# Designing a minibinder against TonB from Neisseria perflava

Target, the energy transducer TonB or a domain of it: MIRLQYILAVFLLCLTVYPARASDNPPIGWLPKAQYPPHSVHLREQGVARVRIYQDENGNIEATLIKSSGYPRLDEAALKAARRAKLKPTIQDGKIIPKAVNVPFRFKL

Starting binder, 94 residues: SEEELEELQSLLVRVIAMKMGPRPRVEYIVEDENGEVLGEEVEVQNEEPGEMDEEAIRRLLRRIKRLLRRMMESGEYDQEELEEYMELVEDVEQ

Predicted structure:
Amino acid sequence: MIRLQYILAVFLLCLTVYPARASDNPPIGWLPKAQYPPHSVHLREQGVARVRIYQDENGNIEATLIKSSGYPRLDEAALKAARRAKLKPTIQDGKIIPKAVNVPFRFKL
Amino acid sequence: SEEELEELQSLLVRVIAMKMGPRPRVEYIVEDENGEVLGEEVEVQNEEPGEMDEEAIRRLLRRIKRLLRRMMESGEYDQEELEEYMELVEDVEQ
């Protein structure tokens, strides 16, 4: 009788101590800065380019376009900014855990 | 250098915004792969226009042309790209 109660209590405590990967970390202080292309401002081009930023197990950053804004200059501006991003690595057991984030870049006039 | 190119682009956006009226800005939010927000929305503005002032516009255009000429003389940049910027300057001047 008591043994089952202990097992259940330990599991319940683990649930409360098991933080959802609220991690702690990664700061938002690496924000990429995209330059609005001057030709696009002149031509009144607007839109949202969605970019995926992937960090591999060596800490290298790759940026890929998930969804085009409809304008190549805007897409390239978003990709250029995304390639300069730095993600704070997530380290587990001395190794970088690969991760990705999505960033919609909204260009508005 | 890349810093010079960024300066040129920033100055051009500023003068176009001052003359034609748009308020260019880039906004973004960082999301995980499931669409959950990881970071706050940050509005990054490339040049907010000040009050319209033809003298300020003229000063900016002179600065832009001086920078473009220096970049063309350096040989560091793709000349086709610099010519496209010069054409944009001419369009804006008119």
């Amino acid at each position: 009788m008591i043994r089952l109660q202990y097992i259940l209590a330990v599991f319940l405590l683990c649930l409360t101590v098991y933080p959802a990967r609220a991690s702690d970390n990664p700061p938002i202080g690496w924000l990429p800065k995209a330059q609005y292309p001057p030709h696009s401002v002149h031509l009144r081009e607007q839109g949202v380019a969605r970019v995926r930023i992937y960090q591999d197990e060596n800490g290298n950053i790759e940026a890929t376009l998930i969804k085009s804004s409809g304008y190549p200059r805007l897409d390239e501006a978003a990709l250029k900014a995304a390639r300069r991003a730095k993600l704070k690595p997530t380290i587990q057991d001395g190794k970088i855990i690969p991760k990705a984030v999505n960033v919609p870049f909204r260009f508005k006039l | 250098s890349e810093e010079e190119l960024e300066e040129l682009q920033s100055l051009l956006v500023r003068v176009i915004a001052m003359k034609m009226g748009p308020r260019p800005r880039v906004e973004y939010i960082v999301e995980d792969e499931n669409g959950e927000v990881l970071g706050e929305e940050v509005e990054v503005q490339n040049e907010e226009p000040g009050e319209m002032d033809e003298e300020a516009i003229r000063r900016l255009l002179r600065r832009i042309k001086r920078l473009l000429r220096r970049m063309m003389e350096s040989g560091e940049y793709d000349q086709e790209e610099l010519e496209e910027y010069m054409e944009l300057v001419e369009d804006v001047e008119q």

The site has two main parts. One is a target strand running from A100 to K108, which pairs with the binder's first strand through backbone hydrogen bonds. The other is a loop containing target L31, Q35 and Y36 that leads into a short helix bearing P38, H39, V41 and H42. The binder's first and third helices rest against this helix.

All structures and binding effects described here are computed by a prediction model, and none is measured in the laboratory. Each variant is compared with the parent sequence, meaning the best design up to that point.

## The paired strand and the first helix

Variant 1 makes the substitution Y28V in the binder's first strand, where the tyrosine lies against target L31, V103 and F105. The variant ranks about level with the parent sequence, which is kept. Valine still meets L31 and F105 but no longer reaches V103, while binder I29 gains a backbone hydrogen bond to target P104. A smaller hydrophobic side chain that suits a strand appears sufficient here.

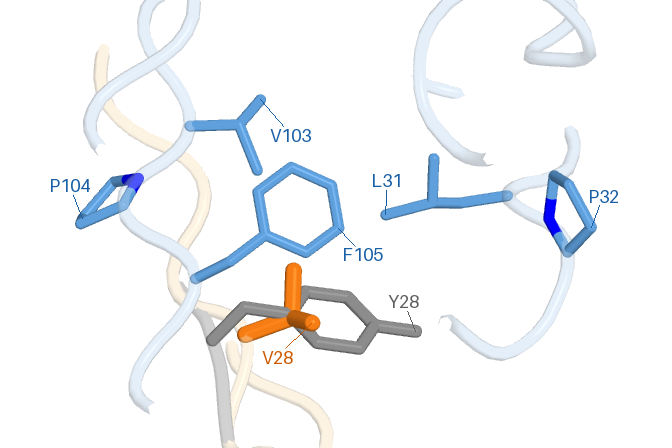
Y28V beside target L31, V103 and F105, with the old side chain in gray, the new one in orange and target residues in blue. Here and below, any dashes link polar atoms that lie close in one sampled model; the text follows the consensus of the predictions, so the two can differ.

Variant 2 combines E6P and E31P. Binder E6, in the first helix, forms a salt bridge with target R84. Binder E31, in the first strand, forms one with target R50, pairs with the backbone of N102 and touches P104. Predicted affinity is essentially unchanged, and neither substitution is retained. Binder P6 only grazes target Q35, and P31, lacking both a charge and an amide hydrogen, makes no lasting contact. The lost interactions may be dispensable, or a new salt bridge from binder E84 to target R73 may offset them.

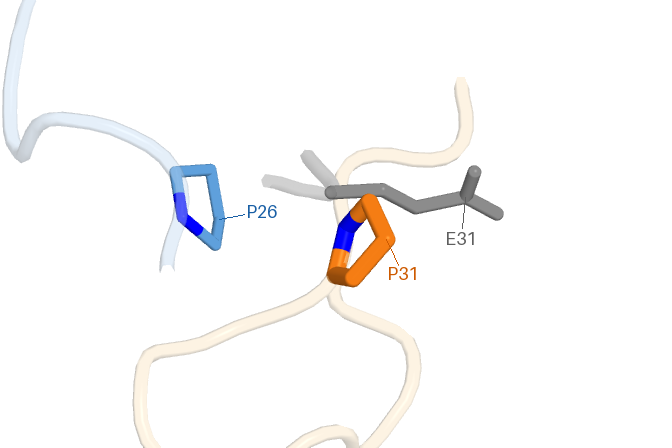
E31P near target P26, with the old binder superimposed on the new pose.

Variant 3 introduces Q9F in the first helix, where the glutamine rests on target Q35 and P38. It is predicted to bind worse and is set aside. Phenylalanine touches the same residues, but binder P24 loses target L109, and contact with target K33 passes from binder V44 to E43. A rigid aromatic ring may fit poorly beside the polar Q35 and shift the binder.

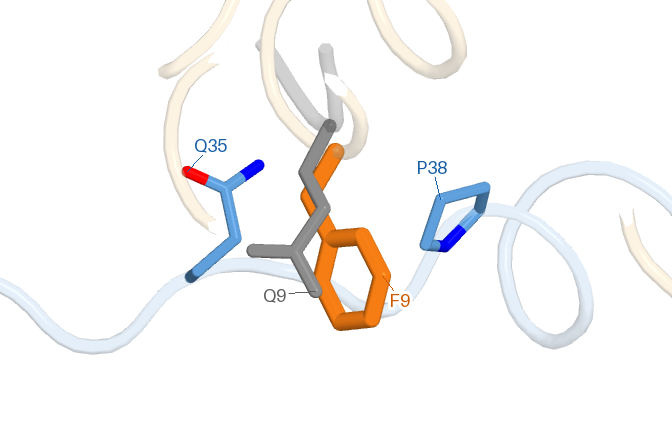
Q9F next to target Q35 and P38.

## The loop before the first strand, and the second strand

Variant 4 pairs R23N with G39Q. Binder R23, in the loop before the first strand, only brushes target K108 and L109, and G39, in the second strand, has no persistent contact. The calculation favors this variant, and it becomes the parent sequence.

N23 remains marginal to the interface, and Q39 lightly touches target P27 and I28. Binder I29 now pairs with target P104, and binder Q45 hydrogen-bonds to target Q35, although a few nonpolar contacts elsewhere lapse. Removing a positive charge near K108 may ease repulsion, and replacing glycine may steady the strand, but the two contributions cannot be separated.

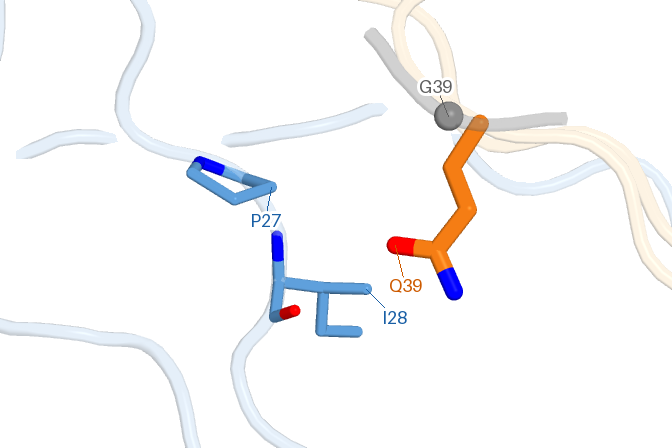
G39Q alongside target P27 and I28.

Variant 5 carries P24S in the same binder loop, where the proline nestles against target Y36 and V41. Predicted affinity falls sharply, so the proline stays. Serine keeps only Y36, and the losses spread: binder I16 leaves target V41, binder M20 loses its hydrogen bond to target R44, and binder P22 leaves target L109. The proline ring probably both fills a hydrophobic niche and holds the loop in shape, which a small, flexible, polar residue cannot do.

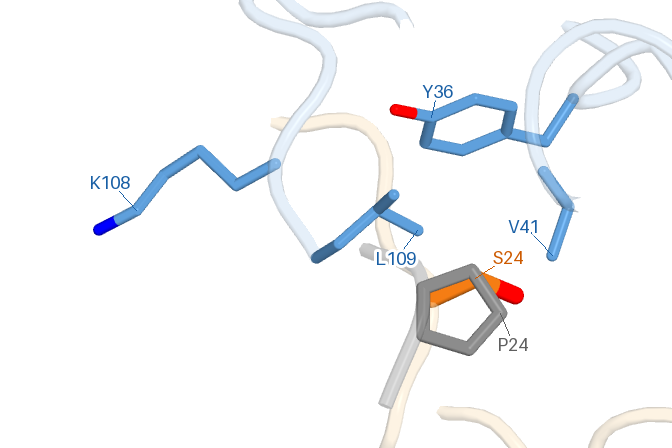
P24S among target Y36, V41, K108 and L109.

## Side chains along and beside the strands

Variant 6 joins Q9E to V26I. Binder Q9 lies on target Q35 and P38, and V26, in the first strand, on target Y36 and F107. Computed binding holds steady, and the parent sequence stands. Glutamate keeps the contacts of the similarly shaped glutamine, which suggests that shape matters more than charge at position 9. Isoleucine additionally reaches target A34 and Q35, with no evident benefit.

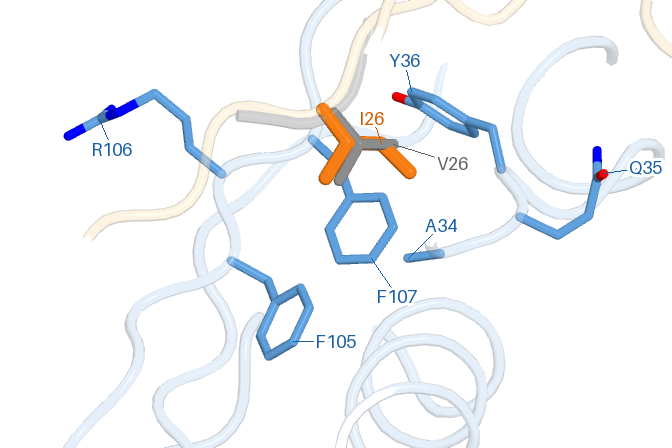
V26I near target A34, Q35, Y36 and F107.

Variant 7 makes V44I in the second strand, where the valine now has no stable contact with the target. The calculation shows no preference, and valine is kept. Isoleucine also fails to engage, so its extra carbon probably has little to act on.

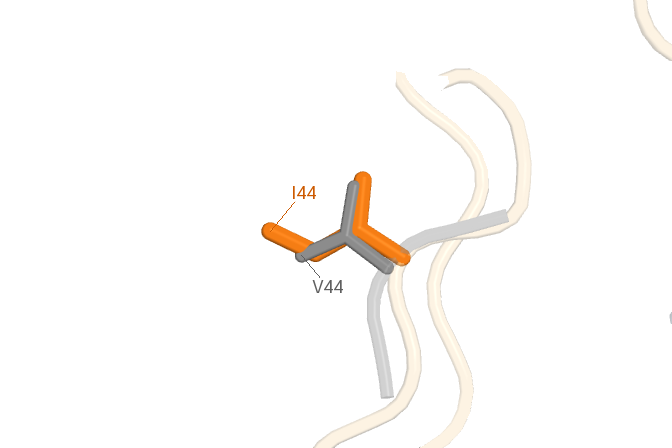
V44I, with no target residue near enough to show.

Variant 8 introduces I29S in the first strand. The isoleucine lies against target P104 and shares a backbone hydrogen bond with it. The variant ranks about the same and is not adopted. Serine only skims target N102, V103 and P104, and binder V30 loses target V103. The rest of the paired strand may be enough to hold the binder in place.

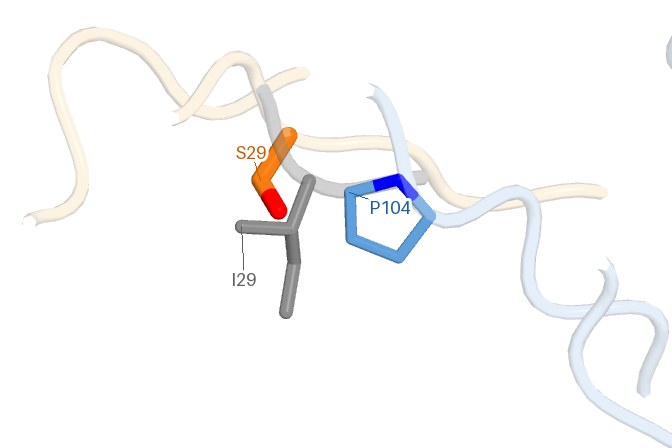
I29S opposite target P104.

Variant 9 applies I29S and V44I together, changing the residue paired with target P104 and a valine that stands clear of the target. Predicted affinity neither rises nor falls appreciably, leaving the parent sequence in place. S29 again makes only glancing contact. I44 touches target K33 and binder P22 gains target V41, while binder Q45 loses its hydrogen bond to target Q35. These small exchanges may cancel.

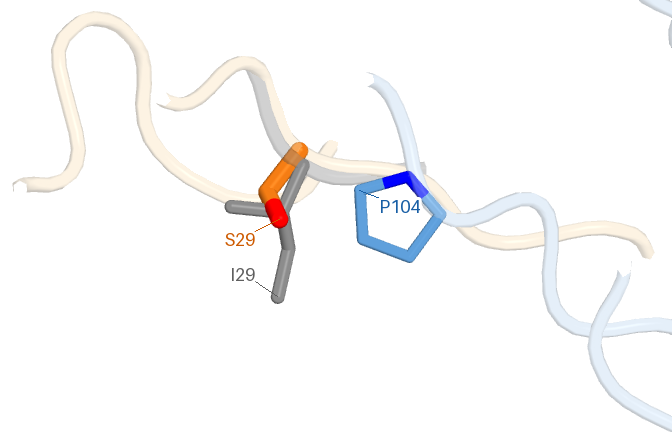
I29S facing target P104.

Variant 10 couples V26I with E84S. Binder V26 meets target Y36 and F107, and E84, in the third helix, hydrogen-bonds through its backbone to target H39. The variant is predicted to bind about as well as the parent sequence and is not carried forward. I26 again extends to target A34 and Q35. S84 preserves the bond to H39, as is reasonable for a main-chain interaction.

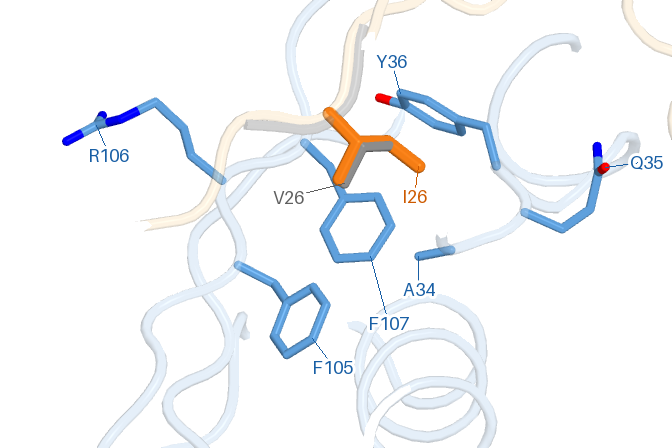
V26I beside target A34, Y36, F105 and F107.

## The surroundings of target K108 and L109

Variant 11 makes P22T in the loop before the first strand, where the proline touches target L109. Computed binding goes up, and this variant becomes the parent sequence. Threonine keeps the L109 contact, while binder M20 gains target V41 and gives up its backbone hydrogen bond to target R44. Releasing the proline's backbone constraint may let the loop settle more comfortably, though the contacts alone do not establish this.

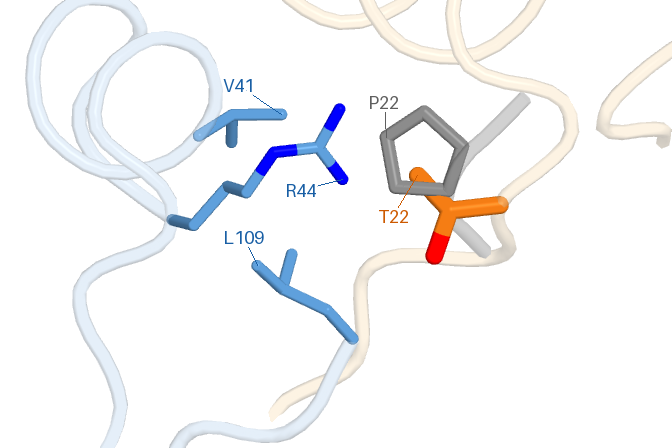
P22T near target V41, R44 and L109.

Variant 12 combines R25K with V44I. Binder R25, in the first strand, pairs with the backbone of target K108 and lies against that residue, bringing like charges close. Binder V44 makes no steady contact. The ranking hardly moves, and both substitutions are dropped. Lysine keeps the backbone bond without the close side-chain approach, and I44 touches target K33. Any relief of repulsion may be offset as binder I29 loses side-chain contact with target P104 and binder E43 leaves K33.

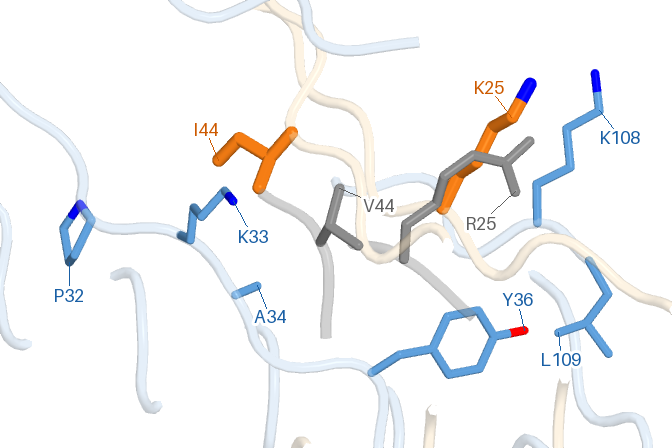
R25K and V44I, with target K33, Y36, K108 and L109 among the residues shown.

Variant 13 brings together R25K and E84S, at positions whose backbones bond to target K108 and H39, respectively. It is neither favored nor disfavored, so the parent sequence remains. Both bonds survive, which probably explains why the side chains can be exchanged.

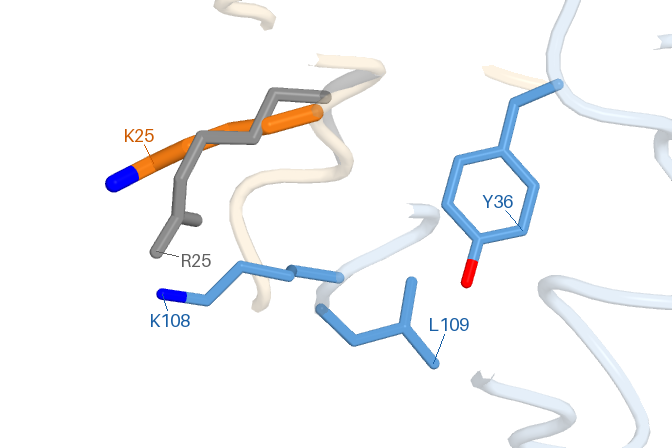
R25K beside target Y36, K108 and L109.

Variant 14 carries N23T, replacing a loop asparagine that just grazes target K108 and L109. Predicted affinity stays level, and asparagine is retained. Threonine is equally peripheral, suggesting that either small, neutral, polar residue serves.

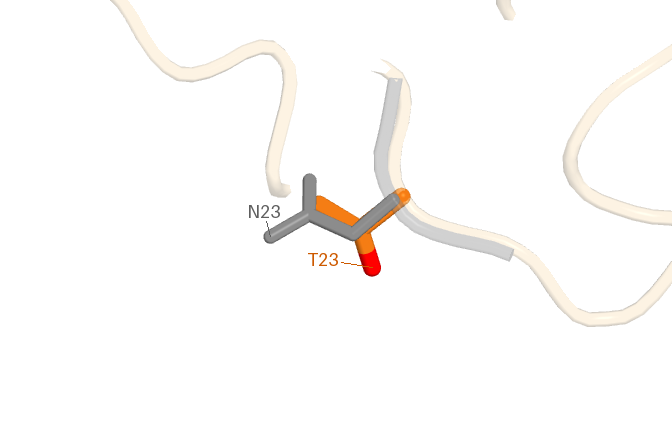
N23T, shown without target residues because none lies close enough.

Variant 15 pairs R25K with Y28V. Binder R25 adjoins target K108, while Y28 touches target L31, V103 and F105 and now also hydrogen-bonds to the L31 backbone. The variant ranks alongside the parent sequence without replacing it. K25 keeps its backbone pairing, and V28 retains L31 and F105 but loses V103 and the hydrogen bond. As in variant 1, the tyrosine's extra reach seems optional.

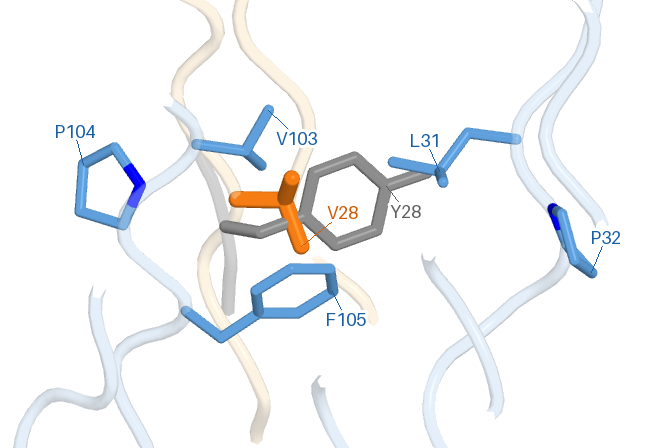
Y28V among target L31, V103 and F105.

## The helical face and the neighboring strands

Variant 16 makes V13A in the first helix and L88F in the third. Binder V13 rests on target P38 and V41, and L88 on target P38, H39 and H42. The variant ranks lower and is discarded. Alanine reaches only P38. Phenylalanine keeps the leucine's partners, but binder E84 loses its bond to H39. A gap beside V41, crowding near H39, or both could be responsible, since neither substitution is tested alone.

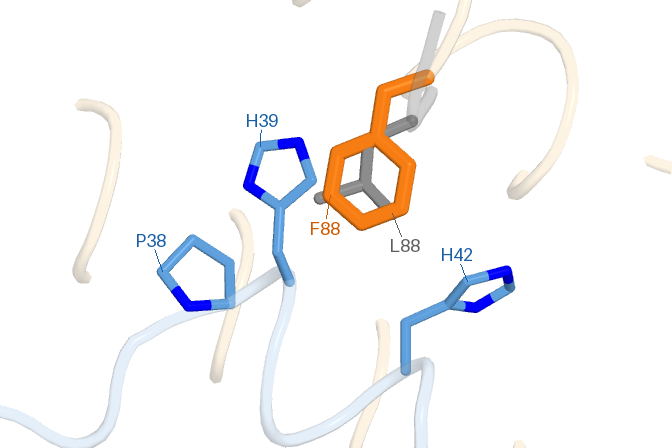
L88F against target P38, H39 and H42.

Variant 17 returns to I29S and V44I, now with T22 in place. Binder I29 pairs with target P104, and V44 lies away from the target. Computed binding is much the same, and the parent sequence is kept. S29 makes only faint contact, I44 makes none that lasts, and binder Q39 loses target I28. These contacts appear to contribute little.

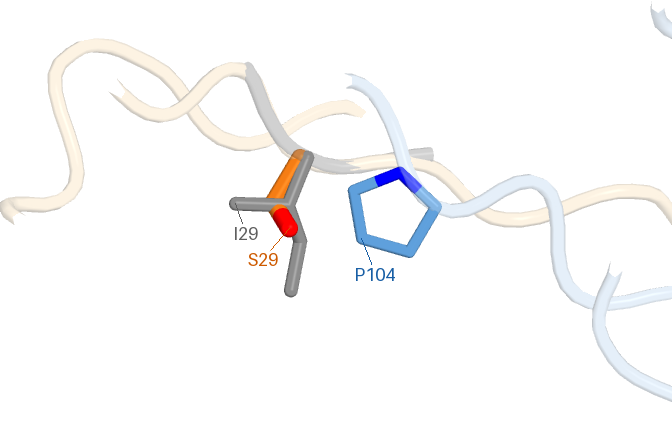
I29S next to target P104.

Variant 18 combines V26A and I29S in the first strand. In this parent sequence, V26 touches target A34, Y36, F105 and F107, and I29 pairs with target P104. The calculation finds little difference, and the variant is not taken up. Alanine keeps only A34 and F107, and serine again loosens the P104 contact. The contacts do not explain why losing this much nonpolar surface is tolerated.

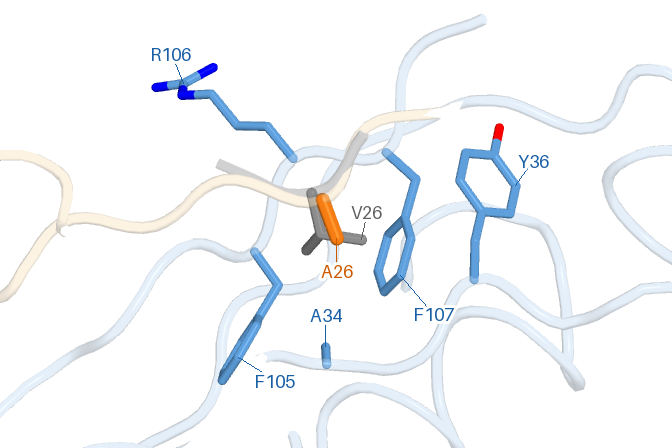
V26A near target A34, Y36, F105 and F107.

Variant 19 joins V44I, at a position without steady contact, to E84S, where the binder backbone bonds to target H39. Predicted affinity is comparable, and the parent sequence stands. I44 remains disengaged. S84 keeps the backbone bond and adds a side-chain hydrogen bond to H39, whose value may be small because water competes for such polar groups.

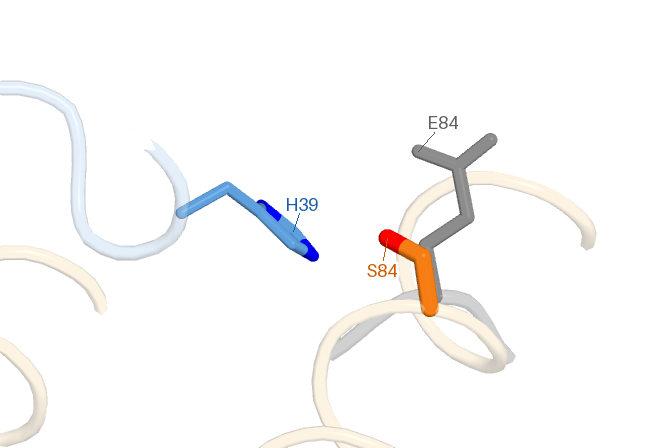
E84S beside target H39, with the old binder overlaid on the new pose.

## The resulting design

The best design is variant 11, which carries P22T, R23N and G39Q. It ranks far higher than the starting binder, and its interface is predicted with confidence.

Final binder: SEEELEELQSLLVRVIAMKMGTNPRVEYIVEDENGEVLQEEVEVQNEEPGEMDEEAIRRLLRRIKRLLRRMMESGEYDQEELEEYMELVEDVEQ

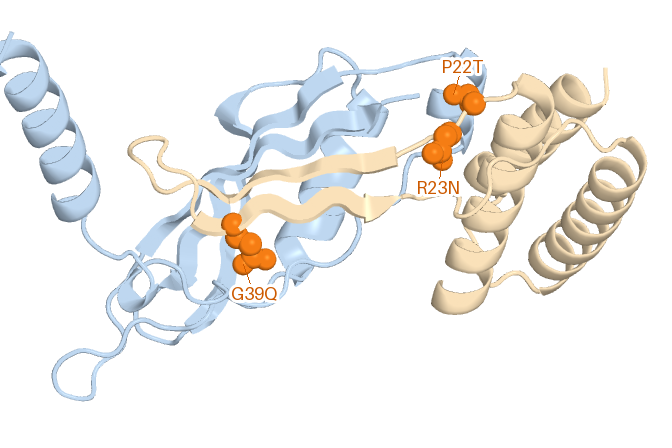
The whole final complex, with the target in pale blue, the binder in pale orange and side chains that differ from the start as orange spheres.

## What the predictions favor against TonB

The predictions favor a binder that pairs a strand with the target while covering its short helix. Binder positions 25, 27, 29 and 31 supply backbone hydrogen bonds to target K108, R106, P104 and N102, and binder E33 adds a salt bridge to target R52. The side chains tested along this strand have latitude: arginine or lysine at 25, alanine, valine or isoleucine at 26, tyrosine or valine at 28, and isoleucine or serine at 29.

The surface around target Y36, P38 and V41 appears more selective. The clearest preference is for proline at binder position 24. Nearby, binder L12, V13, I16, M20, Y85 and L88 provide a largely hydrophobic cover for the target helix, and position 9 accepts glutamine or glutamate. The calculation also favors threonine over proline at 22, and a neutral polar residue at 23 together with glutamine at 39.

The substitutions to avoid are serine at 24, phenylalanine at 9, and alanine at 13 combined with phenylalanine at 88. Extra contacts from isoleucine at 26 or 44, or from serine at 84, bring no predicted gain.